Mutating a minibinder against a Mesorhizobium response regulatory domain-containing protein

Target sequence: MTASRILVVEDEWLVAEEHRAILEEAGFAIAGPVPSVARAKKLIESEVISAAVLDIGLGGETSAALVPLLAQRGIPFVFVSGYTASDIPQDLRHHKMLSKPVWAAALVEAVRNMLGVQPTALARHQDSGTVPTQREAR

Starting binder sequence: PDDVDELVIVILRELYRLVVRALQRAIRRGGGDVRIYRRLLREIDRAYGRYRRRVDRRRAARQ

Co-folded model of the target and the binder:
């Protein structure tokens, strides 16, 4: 059975590599990473994407432009932001959002929740200060 | 030299991870250096991209 494919949209090389590595270690396949809305749209049109992780700011544009396409395709997504809560555009504040720098366990849990995959540990909320990480027993 | 560039890539990735952890601690403590850490991460990323492209070009040229 093929792994769920997660689109990663991020314009910083090492952030993109870190998010890819975290998600691959958790058993996901990765589409991208890609640094722009235009490249993300091409992947959405050409690959089967199960969920997306979107950096809000992409070097002078916003990944919010992808939201209508993702919604049309039924692709769940989570934003990643370096902004404080008060600086986030108001029309995006109702979406799920993770603050940079993102803890590995928080990223994996957000993607699993979007896909309806149960956590391998206990069904607890450990969304901040994730002391028990991916190394917790399964 | 190919080996040096690949070593620099490994070092930059590890340095990035260390600085990310320092930033996370500074955010939790309300530290005043968050902007400096974020700037450092951007500079590390720029350097990484330069070396990454160099390594990729050399590998493509060897086929």
């Amino acid at each position: 059975m093929t792994a769920s494919r997660i689109l990663v949209v991020e314009d910083e090389w090492l952030v993109a590599e870190e998010h890819r590595a975290i998600l691959e270690e958790a058993g996901f396949a990765i589409a991208g990473p890609v640094p722009s809305v235009a490249r993300a749209k091409k992947l959405i049109e050409s690959e089967v994407i199960s969920a997306a992780v979107l950096d809000i700011g992409l070097g002078g544009e916003t990944s919010a432009a992808l939201v209508p396409l993702l919604a049309q395709r039924g692709i769940p997504f989570v934003f990643v932001s370096g902004y404080t809560a008060s600086d986030i555009p108001q029309d995006l504040r109702h979406h799920k959002m993770l603050s940079k720098p993102v803890w590995a366990a928080a990223l994996v849990e957000a993607v699993r929740n979007m896909l309806g995959v149960q956590p391998t540990a206990l069904a607890r909320h450990q969304d901040s200060g994730t002391v028990p990480t991916q190394r917790e027993a399964r | 030299p190919d080996d040096v560039d690949e070593l620099v890539i490994v070092i930059l990735r590890e340095l990035y991870r260390l600085v990310v952890r320092a930033l996370q601690r500074a955010i939790r403590r309300g530290g005043g250096d968050v902007r400096i850490y974020r700037r450092l991460l951007r500079e590390i990323d720029r350097a990484y991209g330069r070396y990454r492209r160099r390594v990729d070009r050399r590998r493509a040229a060897r086929q």

All structures and binding outcomes here are computed predictions, and none has been measured.

1. Is the binder mutation Asp56→Leu predicted to improve or spoil binding? It tends to spoil it. Asp56, in the binder's second helix, has no lasting contact with the target, yet with leucine the binder can no longer be placed reliably. The contacts do not explain this. The starting design remains the parent sequence, the best so far, on which each trial builds and against which it is judged.

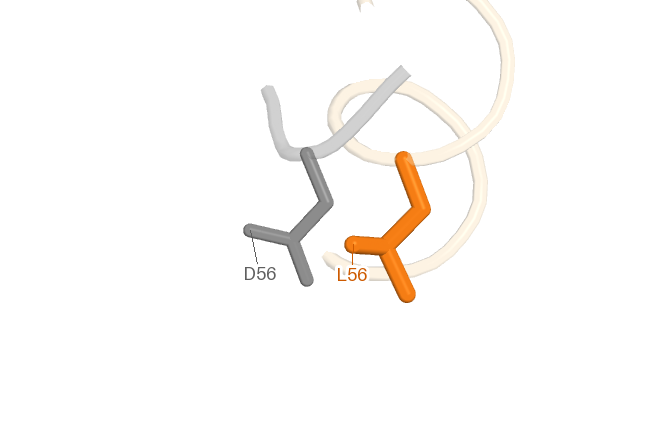
Asp56→Leu, with the old side chain gray and the new one orange; target residues, blue in the close-ups, are too distant to appear here. Only one of the repeated predictions is pictured each time, with dashes for its possible hydrogen bonds; the description keeps to bonds found in a majority of the models.

2. Does Gly49→Asp improve the binder's predicted affinity? No, it drops. Gly49, in the second helix, only grazes the target's Trp13, and aspartate leaves the binding arrangement uncertain. A charged side chain may be hard to accommodate so near that large aromatic ring. Glycine stays.

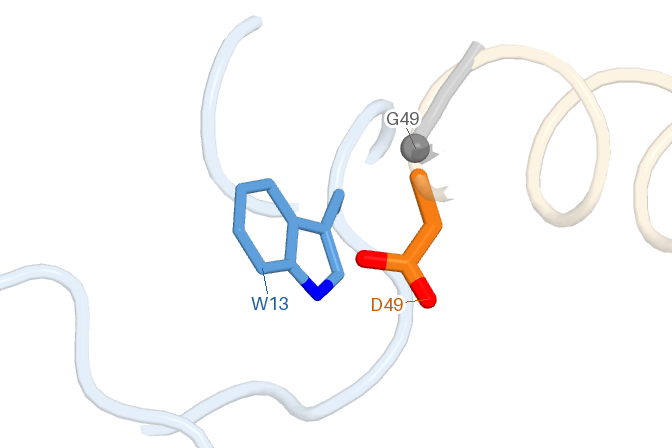
Gly49→Asp beside the target's Trp13.

3. Would you expect Asp45→Glu/Arg52→Tyr to destabilise the complex? Yes, it is likely destabilised. Both original residues lie in the second helix and rest against the target's Trp13. Asp45 also meets target Glu12 and hydrogen-bonds to the backbone of Trp13 and Leu14. The variant has no dependable docking position. Glutamate's extra length could upset those hydrogen bonds, but either mutation may be responsible, and neither is kept.

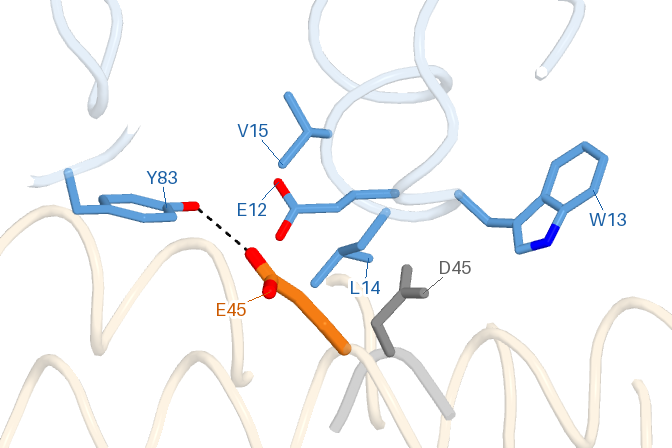
Asp45→Glu with target residues Glu12, Trp13, Leu14, Val15 and Tyr83.

4. Is predicted binding preserved, improved or reduced following Tyr48→Arg? It is greatly reduced. From the second helix, Tyr48 lies against the target's Trp13, Leu14 and Glu17 and hydrogen-bonds to that glutamate. With arginine, no convincing complex emerges. Although arginine could in principle pair with an acid, this site seems to need a ring that covers nonpolar surface while offering a hydroxyl. Tyrosine stays.

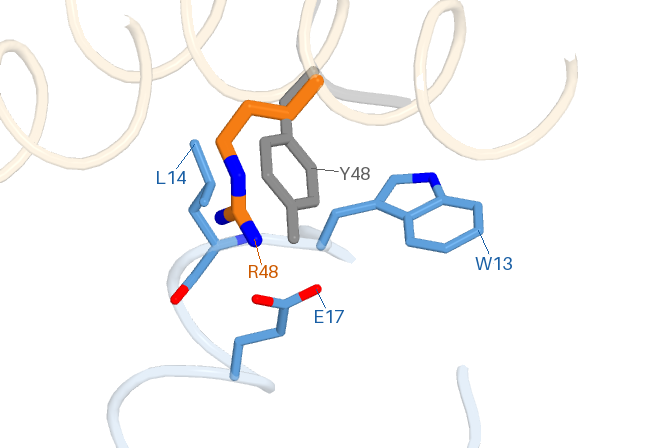
Tyr48→Arg, overlaid on the earlier pose, with target residues Trp13, Leu14 and Glu17.

5. Should we expect Leu23→His to boost binding? Yes, a boost is predicted. Leu23, in the binder's first helix, sits against Pro101 in a target loop, and histidine keeps the same partner. Flat aromatic rings often stack well on proline, so a better fit may explain the gain. The His23 variant becomes the parent sequence.

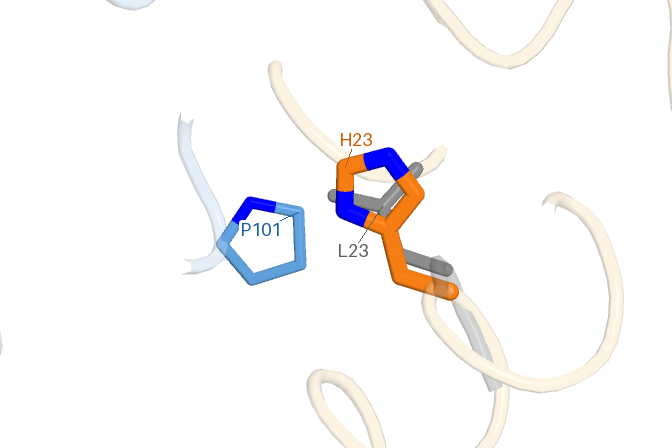
Leu23→His beside the target's Pro101.

6. Does His23→Asn/Arg38→Asn tend to help or harm modelled binding? It tends to harm it. Asn23 only brushes the target's Pro101, and position 38, in the second helix, loses its faint contact with target Gly82. The binder's Ile27 and Arg28 also come away from target Pro101 and Trp103, respectively. The hold on this loop appears to loosen, though the two mutations' effects cannot be separated. Both are discarded.

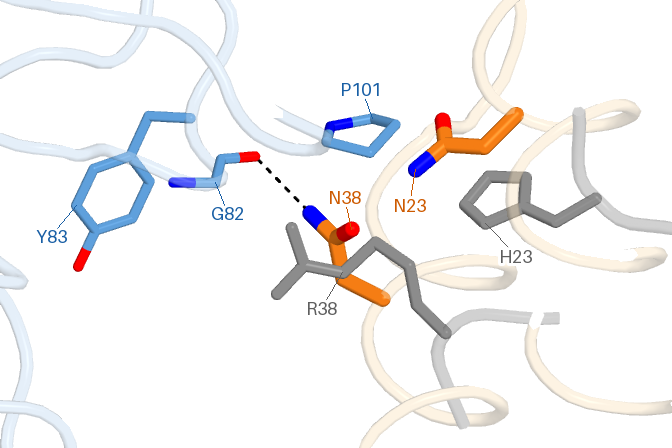
His23→Asn/Arg38→Asn with target residues Gly82, Tyr83 and Pro101.

7. Does Gly49→Ala raise the computed affinity? No, it falls. Alanine presses against the target's Trp13, which glycine hardly reaches, so an added contact is not necessarily a gain. Taken with the aspartate result, this suggests that even a methyl group crowds the space where the tryptophan sits. The parent sequence keeps glycine.

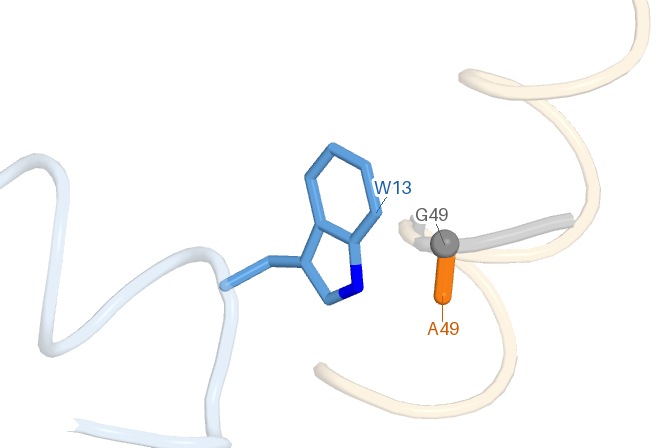
Gly49→Ala next to the target's Trp13.

8. Is Ile44→Gln/Arg52→Ile expected to make the complex less stable? Yes, predicted stability declines. Position 44, in the second helix, skims the target's Leu14 either way. Ile52 still meets target Trp13 but cannot form the salt bridge that Arg52 now makes with target Glu17. Binder Tyr48 also loses its hydrogen bond to Glu17, and binder Arg13 its contact with Leu14. Weaker polar pairing with Glu17 is a plausible cause, although neither mutation is tested alone. Neither is retained.

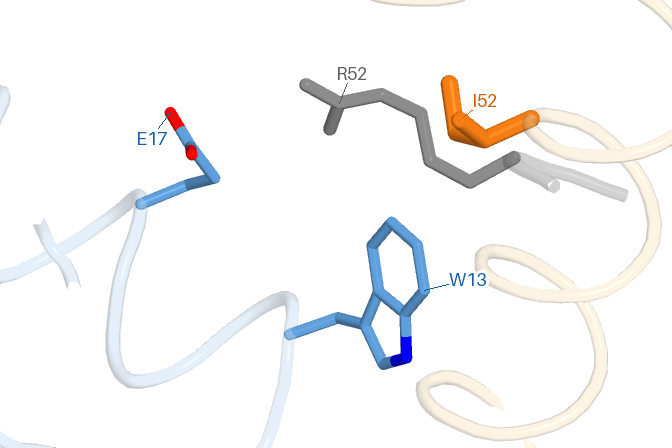
Arg52→Ile with target residues Trp13 and Glu17.

9. After Leu12→His, is modelled binding stronger, weaker or unchanged? It is much weaker. Leu12, in the first helix, makes only glancing contact with the target's Leu14, yet histidine leaves the binder without a well-defined placement. So small a contact hardly explains the loss; leucine may instead support the binder's own helical packing. It stays.

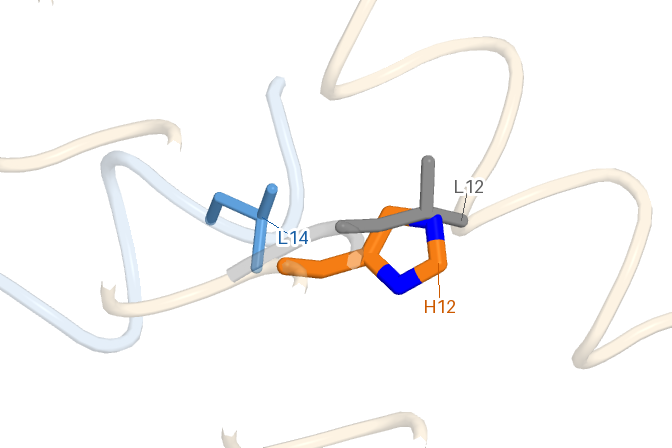
Leu12→His near the target's Leu14.

10. Is Leu12→Met/Tyr48→Gln likely to strengthen binding? No, expect a steep decline. Leu12 lightly touches the target's Leu14, whereas Tyr48 covers target Trp13 and Leu14 and bonds to Glu17. The variant cannot be docked with any certainty. Removing the tyrosine ring could be enough, as trial 4 suggests, but methionine may contribute. The parent sequence is unchanged.

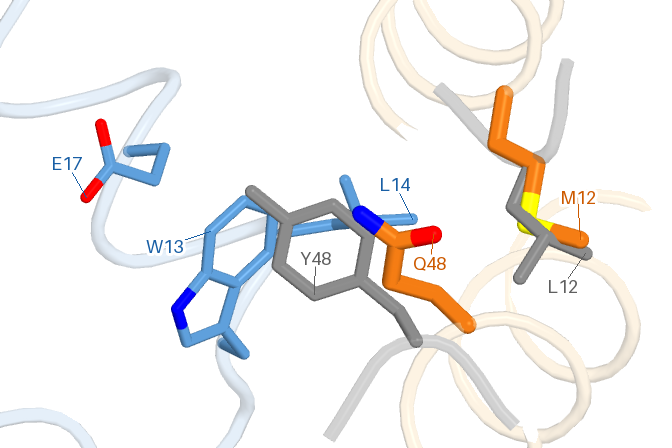
Leu12→Met/Tyr48→Gln with target residues Trp13, Leu14 and Glu17.

11. Would Arg38→Gly improve or spoil predicted binding? It would tend to spoil it. A marginal contact with the target's Gly82 gives way to an equally marginal one with Tyr83, and binder Ile27 parts from target Pro101, as it does in trial 6. Glycine and asparagine both favor helices less than arginine does, so a less steady second helix could underlie both results. Arginine stays.

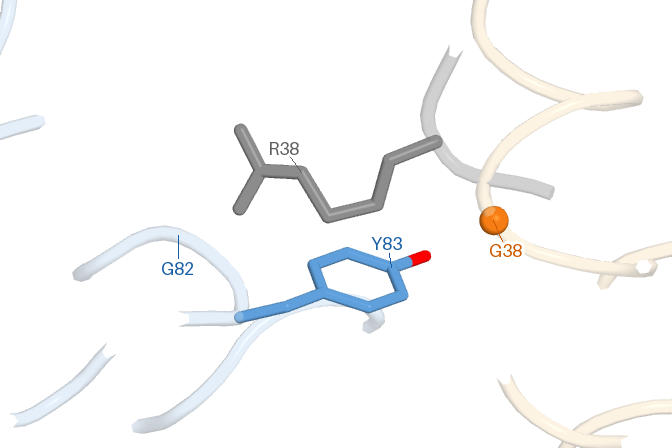
Arg38→Gly near target residues Gly82 and Tyr83.

12. Does Leu12→Arg/Asp45→Leu improve the expected affinity? No, it drops. The binder adopts a different pose, in which Arg12 has no persistent partner. Position 45 leaves the target's Glu12 and Trp13, gives up its backbone hydrogen bonds, and lies against target Glu18 and Pro101 instead. With two mutations and a rearranged interface, this does not show that position 45 must be polar. Neither is carried forward.

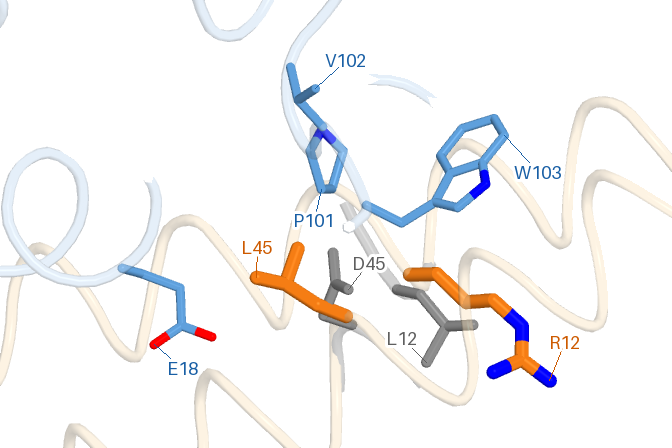
Leu12→Arg/Asp45→Leu, with the old binder overlaid on the new pose, near target residues Glu18, Pro101, Val102 and Trp103.

13. Would you expect Arg21→Ala/Asp45→Val to destabilise the complex? No, it is predicted to be far more stable. Position 21, in the first helix, has no regular target contact before or after. Val45 gives up aspartate's backbone hydrogen bonds and nestles against the target's Glu12 and Leu14. The binder shifts, and its Arg13 gains packing against target Glu17 and Glu18 and a hydrogen bond to the Glu17 backbone, while its Ile27 and Arg28 release target Pro101 and Trp103, respectively. A compact nonpolar residue at 45 may allow better seating, but Ala21 could share the credit. Both mutations enter the parent sequence.

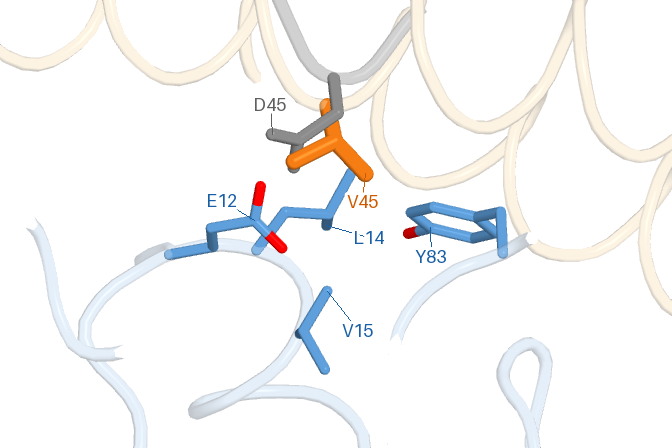
Asp45→Val, with the old binder overlaid on the new pose, among target residues Glu12, Leu14, Val15 and Tyr83.

14. Is computed binding preserved, improved or reduced following Arg52→Gly? It is sharply reduced. Arg52 lies along the target's Trp13 and forms a salt bridge with Glu17. Glycine can do neither, and the binder's placement becomes doubtful. Losing both interactions, perhaps along with some helix rigidity, probably accounts for the drop. Arginine stays.

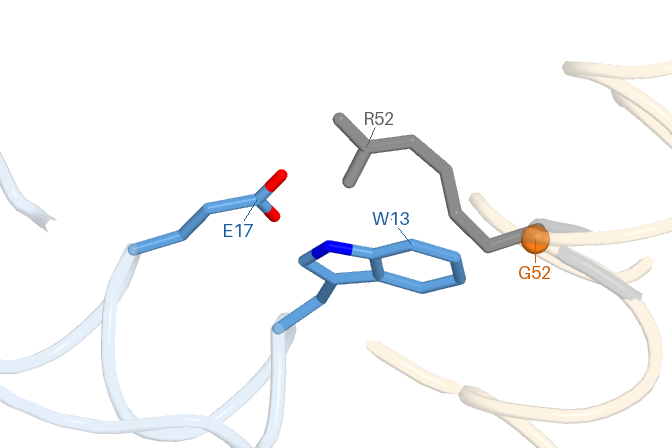
Arg52→Gly, overlaid on the earlier pose, with target residues Trp13 and Glu17.

15. Should we expect a boost from Arg52→Phe/Asp56→Glu? No, expect binding to decline markedly. Phe52 keeps contact with the target's Trp13 but has no salt bridge to Glu17. Glu56 loses aspartate's light touch on Trp13, and binder Arg53 also comes off that ring. Although Glu56 may play a part, the result agrees with the other replacements at 52 in suggesting that packing alone cannot stand in for arginine. Both mutations are dropped.

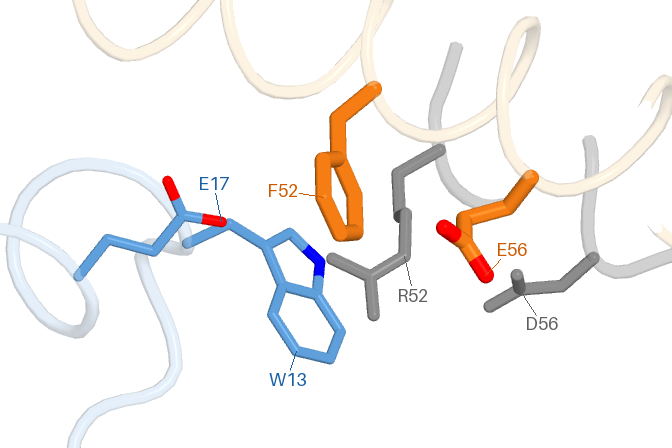
Arg52→Phe/Asp56→Glu with target residues Trp13 and Glu17.

16. Does Gln24→Lys tend to improve or spoil predicted binding? It seems to do neither. Gln24, in the first helix, leans on the target's Trp103. In the variant the binder sits differently, and Lys24 meets target Glu12 and forms a salt bridge with it. The new arrangement apparently gains about as much as it gives up, and the parent sequence keeps glutamine.

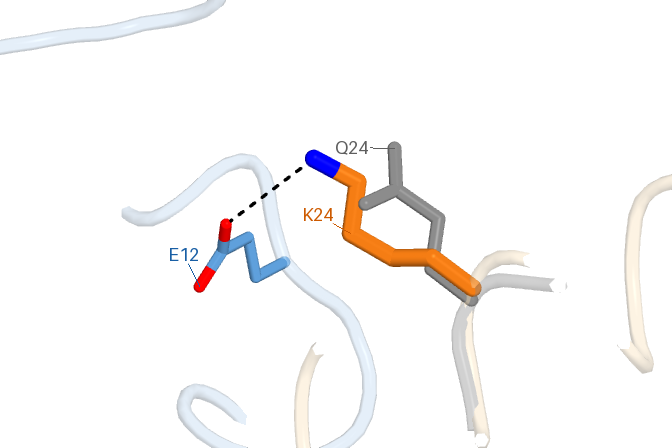
Gln24→Lys, with the old binder overlaid on the new pose, beside the target's Glu12.

17. Does Arg42→Glu increase the modelled affinity? No, it holds about steady. Arg42, in the second helix, rests on the target's Tyr83, which glutamate scarcely reaches. Binder Arg13 also loses its packing against target Glu17. Tolerance of a charge reversal suggests that the Tyr83 contact contributes little. The mutation is not adopted.

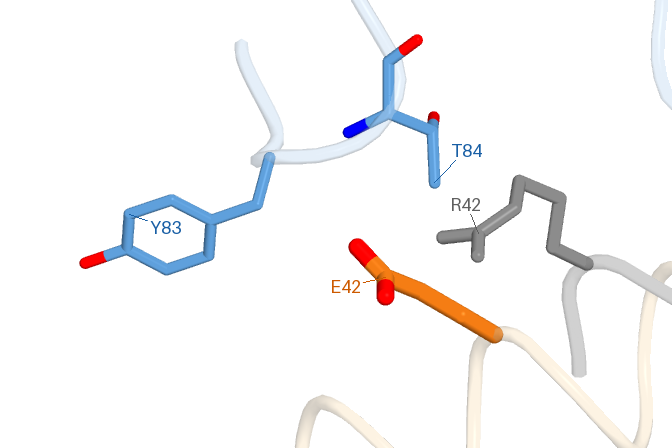
Arg42→Glu near target residues Tyr83 and Thr84.

18. Is Leu41→Tyr likely to destabilise the complex? No, the prediction is a more stable one. Leu41, in the second helix, touches the target's Tyr83 and Pro101, whereas tyrosine lies against Lys100 and Pro101. Binder Val20 gains contact with target Trp103 as binder Ile27 loses it, and binder Arg13 gives up its packing and backbone hydrogen bond with target Glu17. The broad ring may cover the proline and the lysine's hydrocarbon stem well enough to outweigh those losses. Tyr41 joins the parent sequence.

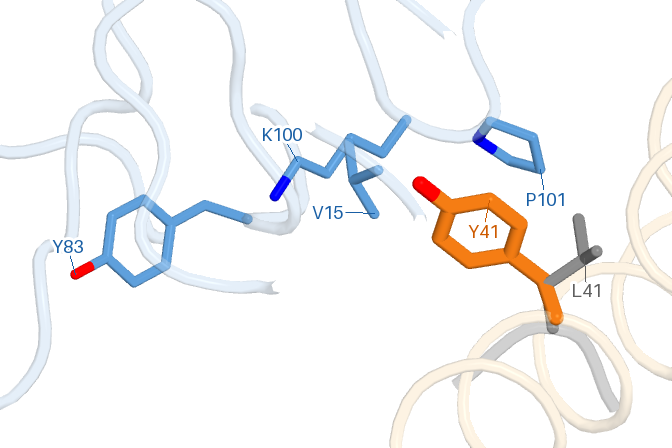
Leu41→Tyr with target residues Val15, Tyr83, Lys100 and Pro101.

19. In this newer parent sequence, does Gly49→Asp preserve, improve or reduce predicted binding? It reduces it severely. Aspartate now sits firmly against the target's Trp13, where glycine makes only passing contact. Crowding the ring and shielding a charge from water are both plausible costs, in keeping with trials 2 and 7. Glycine stays.

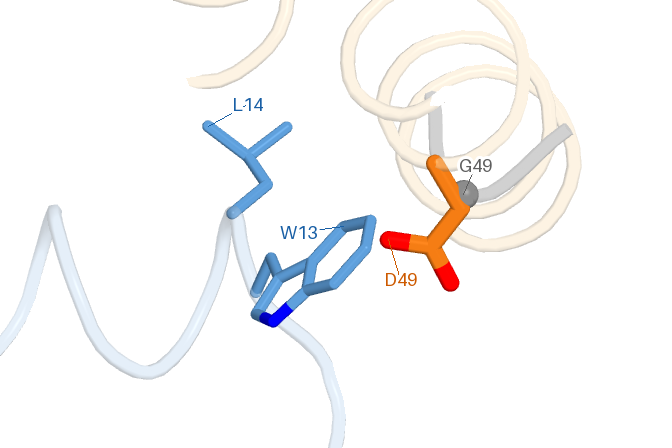
Gly49→Asp with target residues Trp13 and Leu14.

The best design overall comes from trial 18. It carries Arg21→Ala/Leu23→His/Leu41→Tyr/Asp45→Val, has a confidently modelled interface, and is predicted to bind far better than the starting design.

Final binder sequence: PDDVDELVIVILRELYRLVVAAHQRAIRRGGGDVRIYRRLYREIVRAYGRYRRRVDRRRAARQ

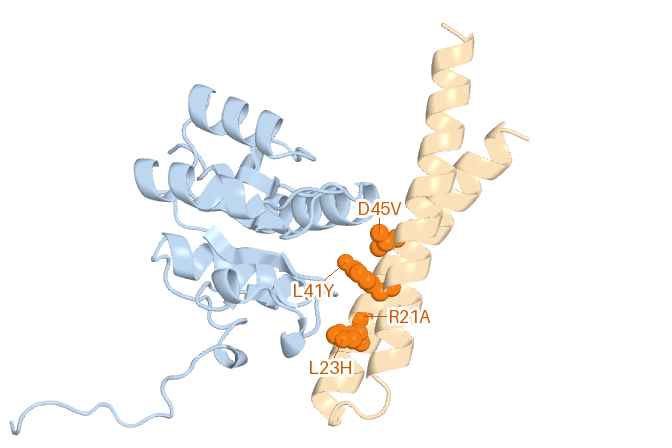
The whole final complex, with the target pale blue, the binder pale orange and the side chains that differ from the start as orange spheres.

The predictions favor a binder that holds two patches of this target. On the target helix bearing Trp13, Leu14, Glu17 and Glu18, they favor aromatic packing bordered by positive charge. Binder Tyr48 covers Trp13 and Leu14 and hydrogen-bonds to Glu17, while binder Arg52 combines contact with Trp13 and a salt bridge to Glu17. The binder's Arg13 pairs with both glutamates, its Arg17 pairs with Glu18, and its Tyr16 and Arg53 add packing, though these are never mutated. Compact, nonpolar valine appears to suit binder position 45, finally lying against target Glu12 and Val15, but its benefit is seen only together with Ala21.

On the target loop from Lys100 to Trp103, the predictions favor rings over leucine at binder positions 23 and 41. Histidine and tyrosine there both meet target Pro101, while binder Val20 and Gln24 lie against target Trp103.

The changes to avoid, on these predictions, are adding a side chain at binder Gly49, removing the ring of Tyr48 and replacing Arg52 with an uncharged residue. The binder's Leu12, Arg38 and Asp56 also deserve caution, since a single mutation at each weakens computed binding even though they make little or no contact with the target.